Q: What is the target, and where does the binder sit?

A: It is a CoA-binding protein from Bacteroidota, possibly just one domain of it. A helical minibinder of 92 residues lies against a site made of helices, loops and a bit of strand. All structures and binding effects here are computed, and none is measured.

Q: These are the starting sequences.

Target: MKNTLIVGATPNEDRYANKAAKRLVDAGHTIIPFGIKKGIVCGKKIINLWENFQDIHTVTLYVGPGRQKEYIKKIIEIKPERVIFNPGTENPDFKLQLEKAGIAYEESCTLVLLSLNKY

Binder: NEAEEMAGLSEEEKARLRMQRAQEAFLMRLHRAIMRAIRGMSTRDRIRYVKRVYRRVAAMGDSPVVQFALTDLRLFIDYLEEFYAEELAAAQ

Predicted complex (target, then binder):
Amino acid sequence: MKNTLIVGATPNEDRYANKAAKRLVDAGHTIIPFGIKKGIVCGKKIINLWENFQDIHTVTLYVGPGRQKEYIKKIIEIKPERVIFNPGTENPDFKLQLEKAGIAYEESCTLVLLSLNKY
Amino acid sequence: NEAEEMAGLSEEEKARLRMQRAQEAFLMRLHRAIMRAIRGMSTRDRIRYVKRVYRRVAAMGDSPVVQFALTDLRLFIDYLEEFYAEELAAAQ
Repeated sequence: MKNTLIVGATPNEDRYANKAAKRLVDAGHTIIPFGIKKGIVCGKKIINLWENFQDIHTVTLYVGPGRQKEYIKKIIEIKPERVIFNPGTENPDFKLQLEKAGIAYEESCTLVLLSLNKY
Repeated sequence: NEAEEMAGLSEEEKARLRMQRAQEAFLMRLHRAIMRAIRGMSTRDRIRYVKRVYRRVAAMGDSPVVQFALTDLRLFIDYLEEFYAEELAAAQ
């Protein structure tokens, strides 16, 4: 079980961030949906203001590099085991800061990882 | 772990699970190879590349491993197309 912070969560079921949340729950993971959009994801209200999230195993990013800027330090401070850059969210500066902090990362599609039992 | 997954399974069920895990490992190597190949490409070029891979794999036949690969490649293509639409909208 890998408790997952979803950065860029959306209540729109047609969007891949929402599909990823459902697949994570179906695979037996807990999720924390975070983002600027209001609504419900897998029965949880999307959190709109950053909190000191506890026991986060994985952060999966569904926001582009520009929107990542305000979260880099905050994500490092919660010390996840890994950060996943979904395609299009890759950020060289963020990767460098994760390396300096000793936090693992990968550039992969979360849905493919789940489908292949490699999440 | 594999031992926990195998607990209580018949020998036939164990063989099926081992085959499934081998297919998953192979397809994970394909995913990583695709991610390496598309690094630095625009989203439009990434879509074109993964669609070419999809067509090559589809031409291999209709075996279970091919269908599994096509399902994952479709997931990836659809994700990239959604991301591209968002890029275009943000550029407005």

What does the binder's Tyr79Glu mutation do?

A: It is predicted to destabilize the complex greatly. Tyr79, in the binder's helix 4, packs against the target's Tyr16, Tyr62, Asn86 and Pro87 and hydrogen-bonds to the Pro87 backbone. Glutamate keeps only the Tyr16 contact. The binder's Leu80 reaches Pro87 and its Glu82 pairs with the target's Arg15, but these gains apparently cannot replace the ring in this design.

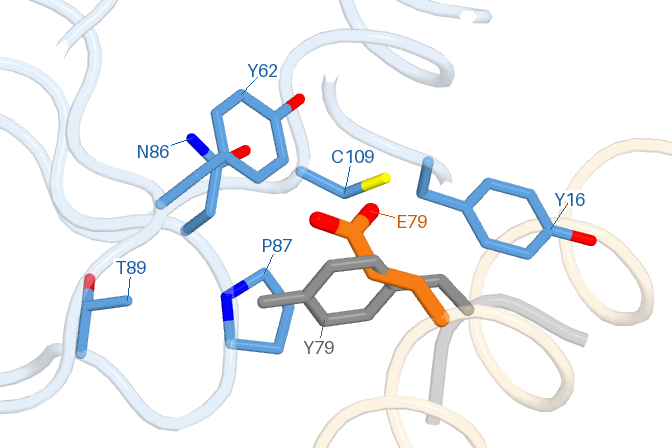
Tyr79Glu near the target's Tyr16, Tyr62, Asn86 and Pro87, with the old side chain gray, the new one orange and target residues blue. The close-ups each come from a single predicted structure, whose polar contacts are dashed; some don't hold up in repeat predictions, and the text doesn't count them.

Q: What about Asp78Met, next door?

A: That mutant ranks lower than the starting design. Both side chains rest on the target's Tyr16, so the longer, greasier methionine finds no new partner. The contacts alone do not explain the drop.

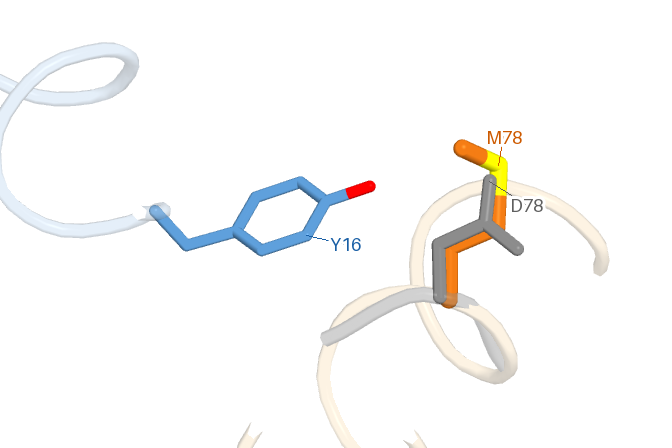
Asp78Met beside the target's Tyr16.

Q: How does Arg39Pro + Arg46Gln fare?

A: The calculation strongly disfavors it. The binder's Arg39, in a loop, forms a salt bridge with the target's Glu107, and Arg46, in helix 3, forms one with Glu90. With both positive charges gone, no reliable binding arrangement emerges. Lost charge pairing is a plausible cause, though the two mutations cannot be judged separately.

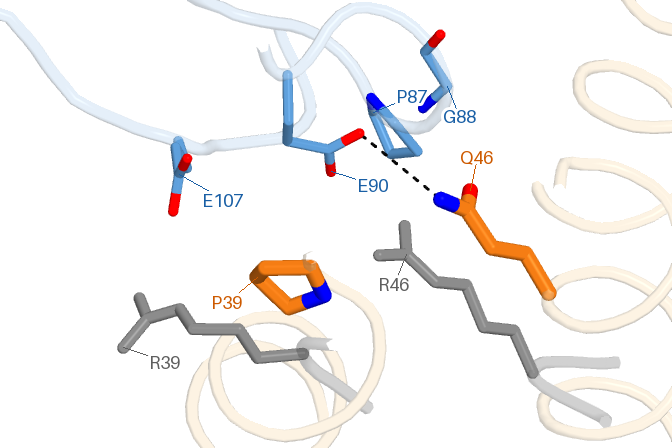
Arg39Pro + Arg46Gln with the target's Glu90 and Glu107.

Q: And Asp78Gln + Tyr79Thr?

A: It ranks far lower, and the binder's placement is too uncertain to read new contacts from. Both original residues touch the target's Tyr16, and threonine is much too short to span the surface Tyr79 covers, but either mutation could contribute.

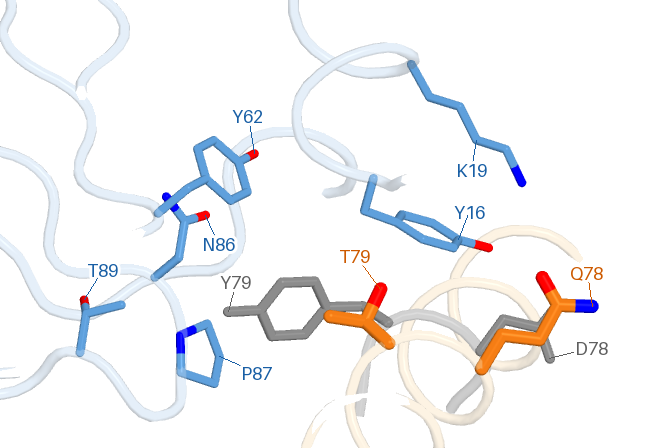
Asp78Gln + Tyr79Thr laid onto the earlier design's pose, near the target's Tyr16, Tyr62 and Pro87.

Q: What happens with Phe76Leu?

A: This mutation is predicted to stabilize the complex, giving the best design so far. Phe76, in helix 4, packs on the target's Pro87, whereas leucine only grazes Pro87 and Cys109. Along the same helix, the binder's Phe68 gains contact with the target's Ser115, and Leu75 with Leu111. The smaller side chain may let the helix settle more closely. The next mutants carry Leu76.

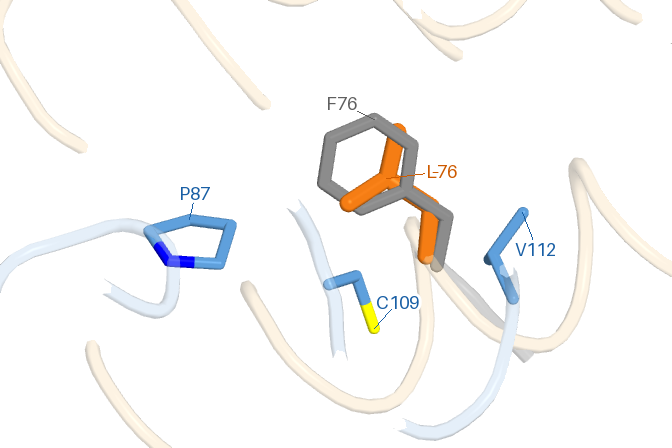
Phe76Leu near the target's Pro87, Cys109 and Val112.

Q: How does His31Tyr compare with that design?

A: It ranks lower. His31, in helix 2, hydrogen-bonds to the backbone of the target's Cys109 and packs on Cys109 and Val112. Tyrosine keeps a hydrogen bond to that backbone but packs on Ser108 and Val112, while the binder's Met35 loses Pro87, Glu107 and Ser108. The larger ring may be crowding out its neighbor.

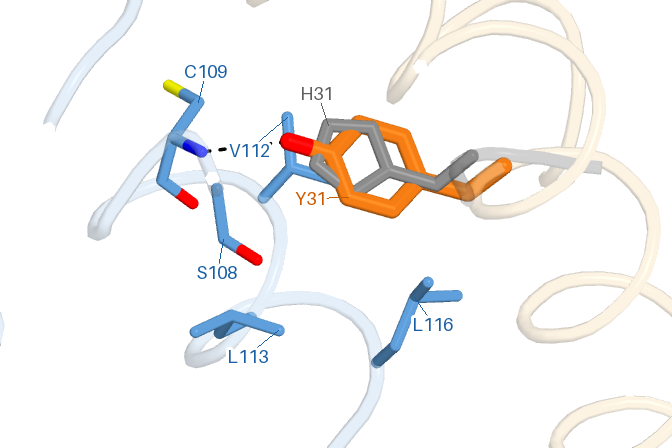
His31Tyr among the target's Ser108, Cys109 and Val112.

Q: What does Arg46Tyr do?

A: A large destabilization is predicted. Tyrosine has no positive charge to continue the salt bridge with the target's Glu90, and the binder no longer finds a dependable position. Since Arg39 is still present, this suggests that Arg46 matters in its own right.

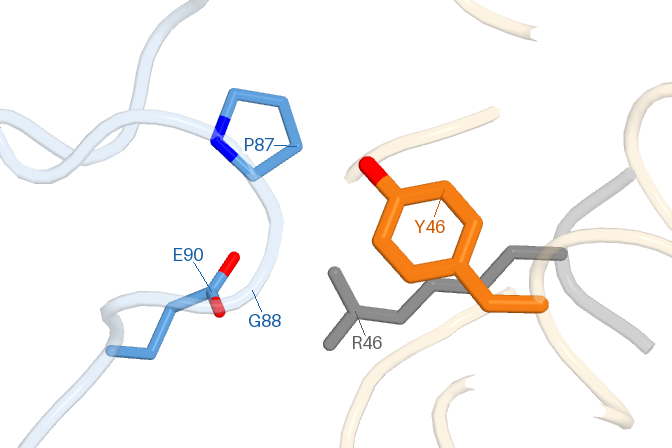
Arg46Tyr near the target's Pro87, Gly88 and Glu90.

Q: What about Tyr79Glu, now with Leu76 in place?

A: This time the ranking is essentially unchanged, and the mutation is not kept. Glutamate again touches only the target's Tyr16, but the binder shifts. Its Glu24 hydrogen-bonds to the target's Ser115, Leu27 moves from Leu116 to Val112, and Met28 leaves Leu113 and Lys118. The new arrangement may offset the missing ring, so a mutation's effect can depend on the rest of the design.

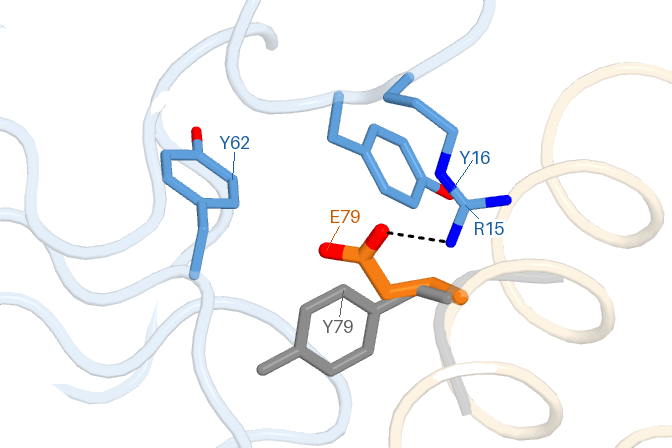
Tyr79Glu, with the old binder laid onto the new pose, near the target's Arg15, Tyr16 and Tyr62.

Q: And Arg46Leu?

A: It is heavily disfavored by the calculation. Leucine cannot pair with the target's Glu90 and makes no lasting contact. The binder moves: its Glu24 and Leu27 come off the target's Leu116, and His31 lands on Ser115 and Leu116. The salt bridge seems to help hold helix 2 in register from a distance.

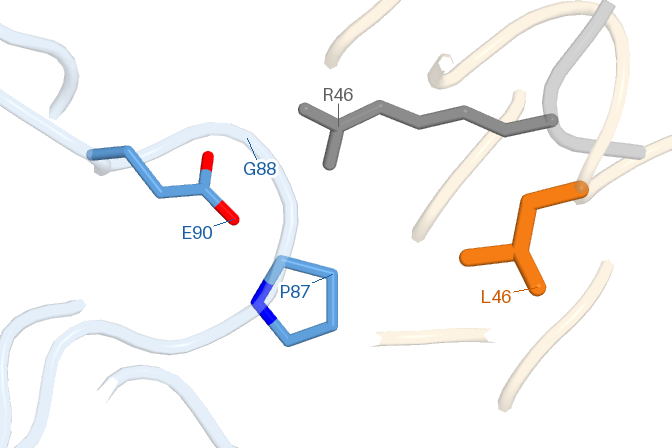
Arg46Leu near the target's Gly88 and Glu90.

Q: Where does Arg46Gln + Tyr79Thr land?

A: It ranks far below the best design so far. The uncharged glutamine just brushes the target's Gly88 and Glu90, and threonine retains only Tyr16. In a shifted arrangement, the binder's Asp72 hydrogen-bonds to Tyr16, while helix 2 gives up contacts with Leu113 and Leu116. The result fits the other Arg46 replacements, although both mutations may share the cost.

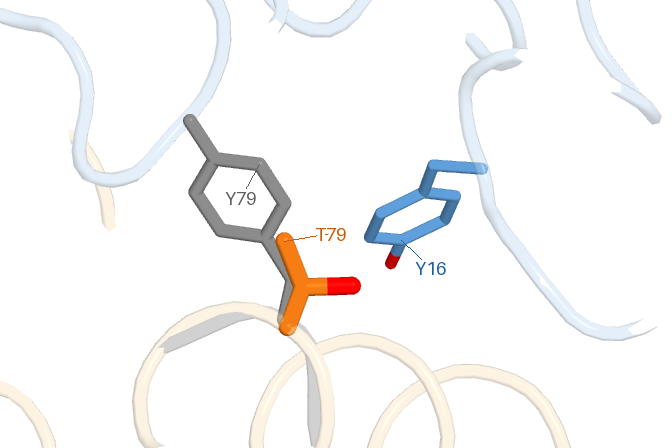
Tyr79Thr beside the target's Tyr16, with the old binder laid onto the new pose.

Q: What is the effect of Met35His?

A: The complex is predicted to be much less stable. Met35, in helix 2, lies on the target's Pro87, Glu107 and Ser108. Histidine keeps these, adds Cys109 and hydrogen-bonds to the Glu107 backbone. However, the binder's Leu75 loses the target's Leu111, and Tyr79 loses Asn86. A rigid polar ring may fit less well than flexible methionine, despite touching more.

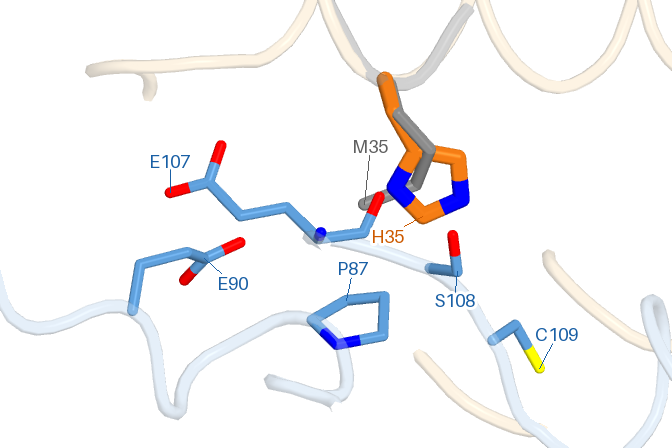
Met35His among the target's Pro87, Glu107, Ser108 and Cys109.

Q: How about Arg32Glu + Tyr79Thr?

A: The calculation disfavors the pair. Position 32, in helix 2, has no persistent target contact with either charge, and threonine at 79 holds only the target's Tyr16. The binder shifts, with its Leu27 and Met28 moving onto Val112 and away from Leu116, Leu113 and Lys118. The missing tyrosine is the more visible change, but the charge reversal could also matter.

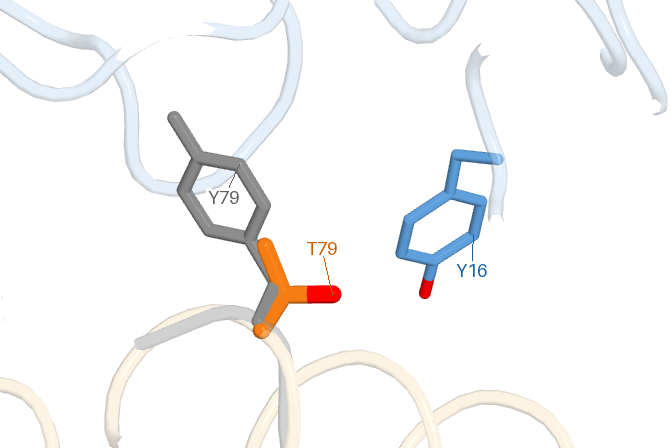
Tyr79Thr and the target's Tyr16, with the old binder laid onto the new pose.

Q: What comes of His31Val + Phe83His?

A: This mutant ranks lower. Valine still packs on the target's Val112 but cannot hydrogen-bond to the Cys109 backbone, and the binder's Met35 loses Glu107 and Ser108. In helix 4, histidine sits on the target's Gly88 just as Phe83 does. The contacts point toward position 31 without isolating it.

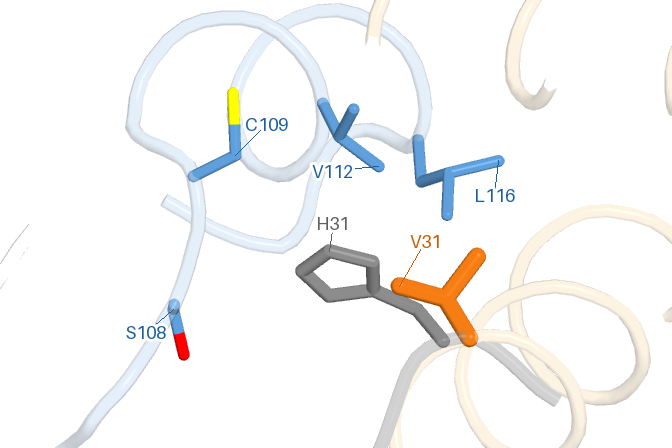
His31Val near the target's Ser108, Cys109 and Val112.

Q: And Tyr79Thr alone?

A: It is predicted to destabilize the complex. Threonine touches the target's Pro87 but loses the backbone hydrogen bond and the packing on Tyr16, Tyr62 and Asn86. The binder's Asp78, Leu80 and Phe83 pick up Tyr16, Pro87 and Thr89 respectively, which appears to be incomplete compensation.

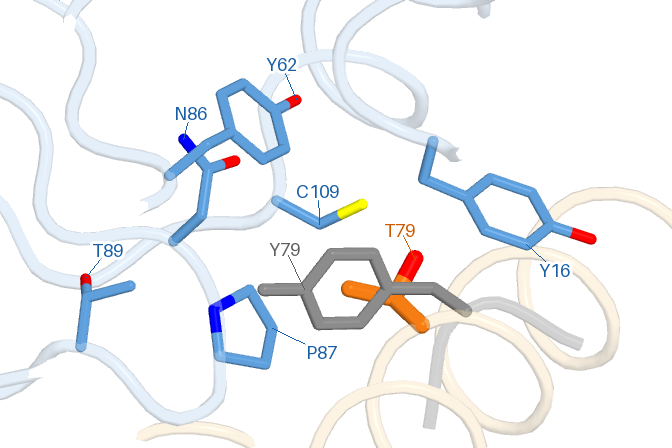
Tyr79Thr among the target's Tyr16, Tyr62, Asn86 and Pro87.

Q: How does Met60Leu + Asp78Gly fare?

A: The calculation favors it, and both mutations join Leu76 in the best design so far. Position 60, in helix 3, stays clear of the target as either residue. Glycine at 78 hardly reaches the target's Tyr16, where aspartate packs against it. Removing a charge beside that ring could help, as could leucine's effect within the binder, but the contacts do not settle which is responsible.

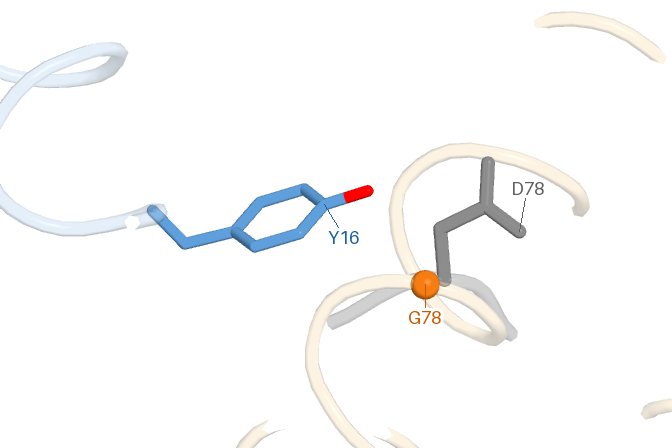
Asp78Gly beside the target's Tyr16.

Q: What does His31Leu do to that design?

A: It lowers the ranking. Leucine keeps the target's Val112 but loses both the packing and the hydrogen bond at Cys109. The binder's Met35, Phe68 and Asp72 also lose contact with Glu107, Ser115 and Leu116 respectively. Taken with the tyrosine and valine mutants, this suggests the spot suits a compact ring that can also hydrogen-bond.

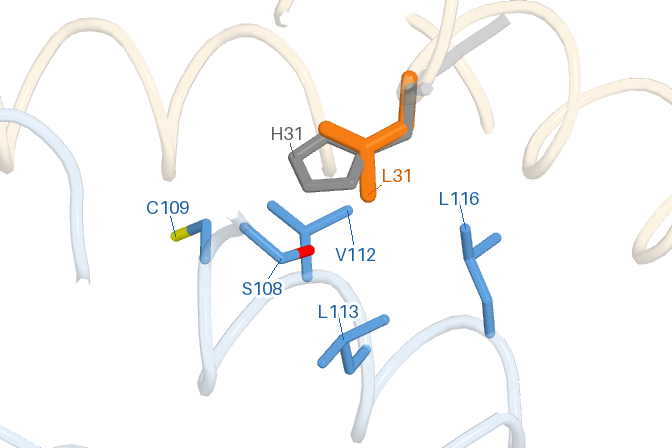
His31Leu near the target's Cys109, Val112 and Leu116.

Q: And Phe68Leu?

A: Predicted stability stays about the same, so Phe68 remains. In helix 4, it packs on the target's Ser115 and Leu116, while leucine keeps only Leu116. Hydrophobic contact with Leu116 may be all this position needs.

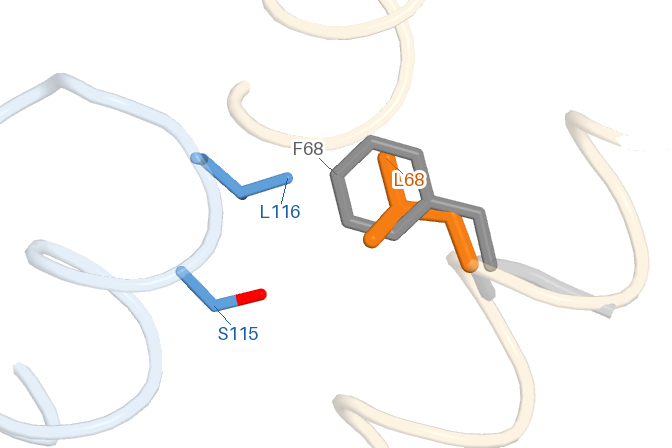
Phe68Leu with the target's Ser115 and Leu116.

Q: Which design is best overall?

A: The one carrying Met60Leu + Phe76Leu + Asp78Gly. It ranks far higher than the starting design, and its interface is predicted with confidence.

Its sequence is: NEAEEMAGLSEEEKARLRMQRAQEAFLMRLHRAIMRAIRGMSTRDRIRYVKRVYRRVAALGDSPVVQFALTDLRLLIGYLEEFYAEELAAAQ

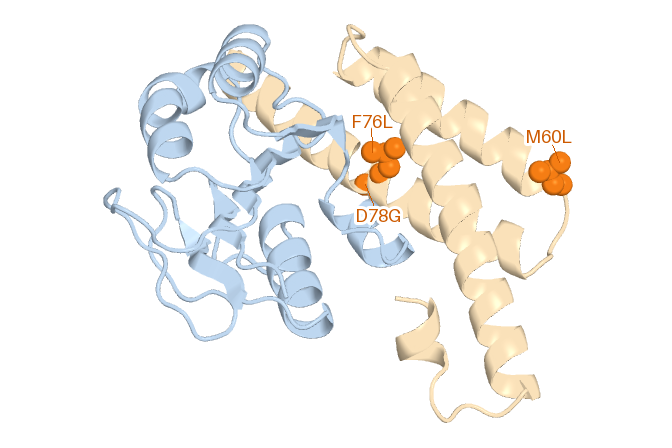
The whole final complex, with the target pale blue, the binder pale orange and side chains that differ from the start as orange spheres.

Q: So what does this target want from a binder?

A: The predictions favor arginine at binder position 46, opposite the target's Glu90; every mutant that neutralizes it ranks far lower. They also favor histidine at 31, bonded to the Cys109 backbone, and flexible methionine at 35, over Pro87, Glu107 and Ser108. Tyrosine at 79 spans the target's Tyr16, Tyr62, Asn86 and Pro87, though glutamate is tolerated there in a shifted arrangement with Leu76.

Around these, the binder's Leu27, Met28 and Phe68 give hydrophobic cover to the target's Leu116, with leucine serving about as well at 68. The binder's Arg39 and Glu86 pair with the target's Glu107 and Arg15, though neither is tested alone. Leucine is preferred to phenylalanine at 76, and glycine at 78 is favored together with Leu60.

The calculations argue against losing the charge at 46, bulkier or purely hydrophobic residues at 31, histidine at 35, methionine at 78 and threonine at 79. Extra contacts at one position are a poor guide when its neighbors lose theirs.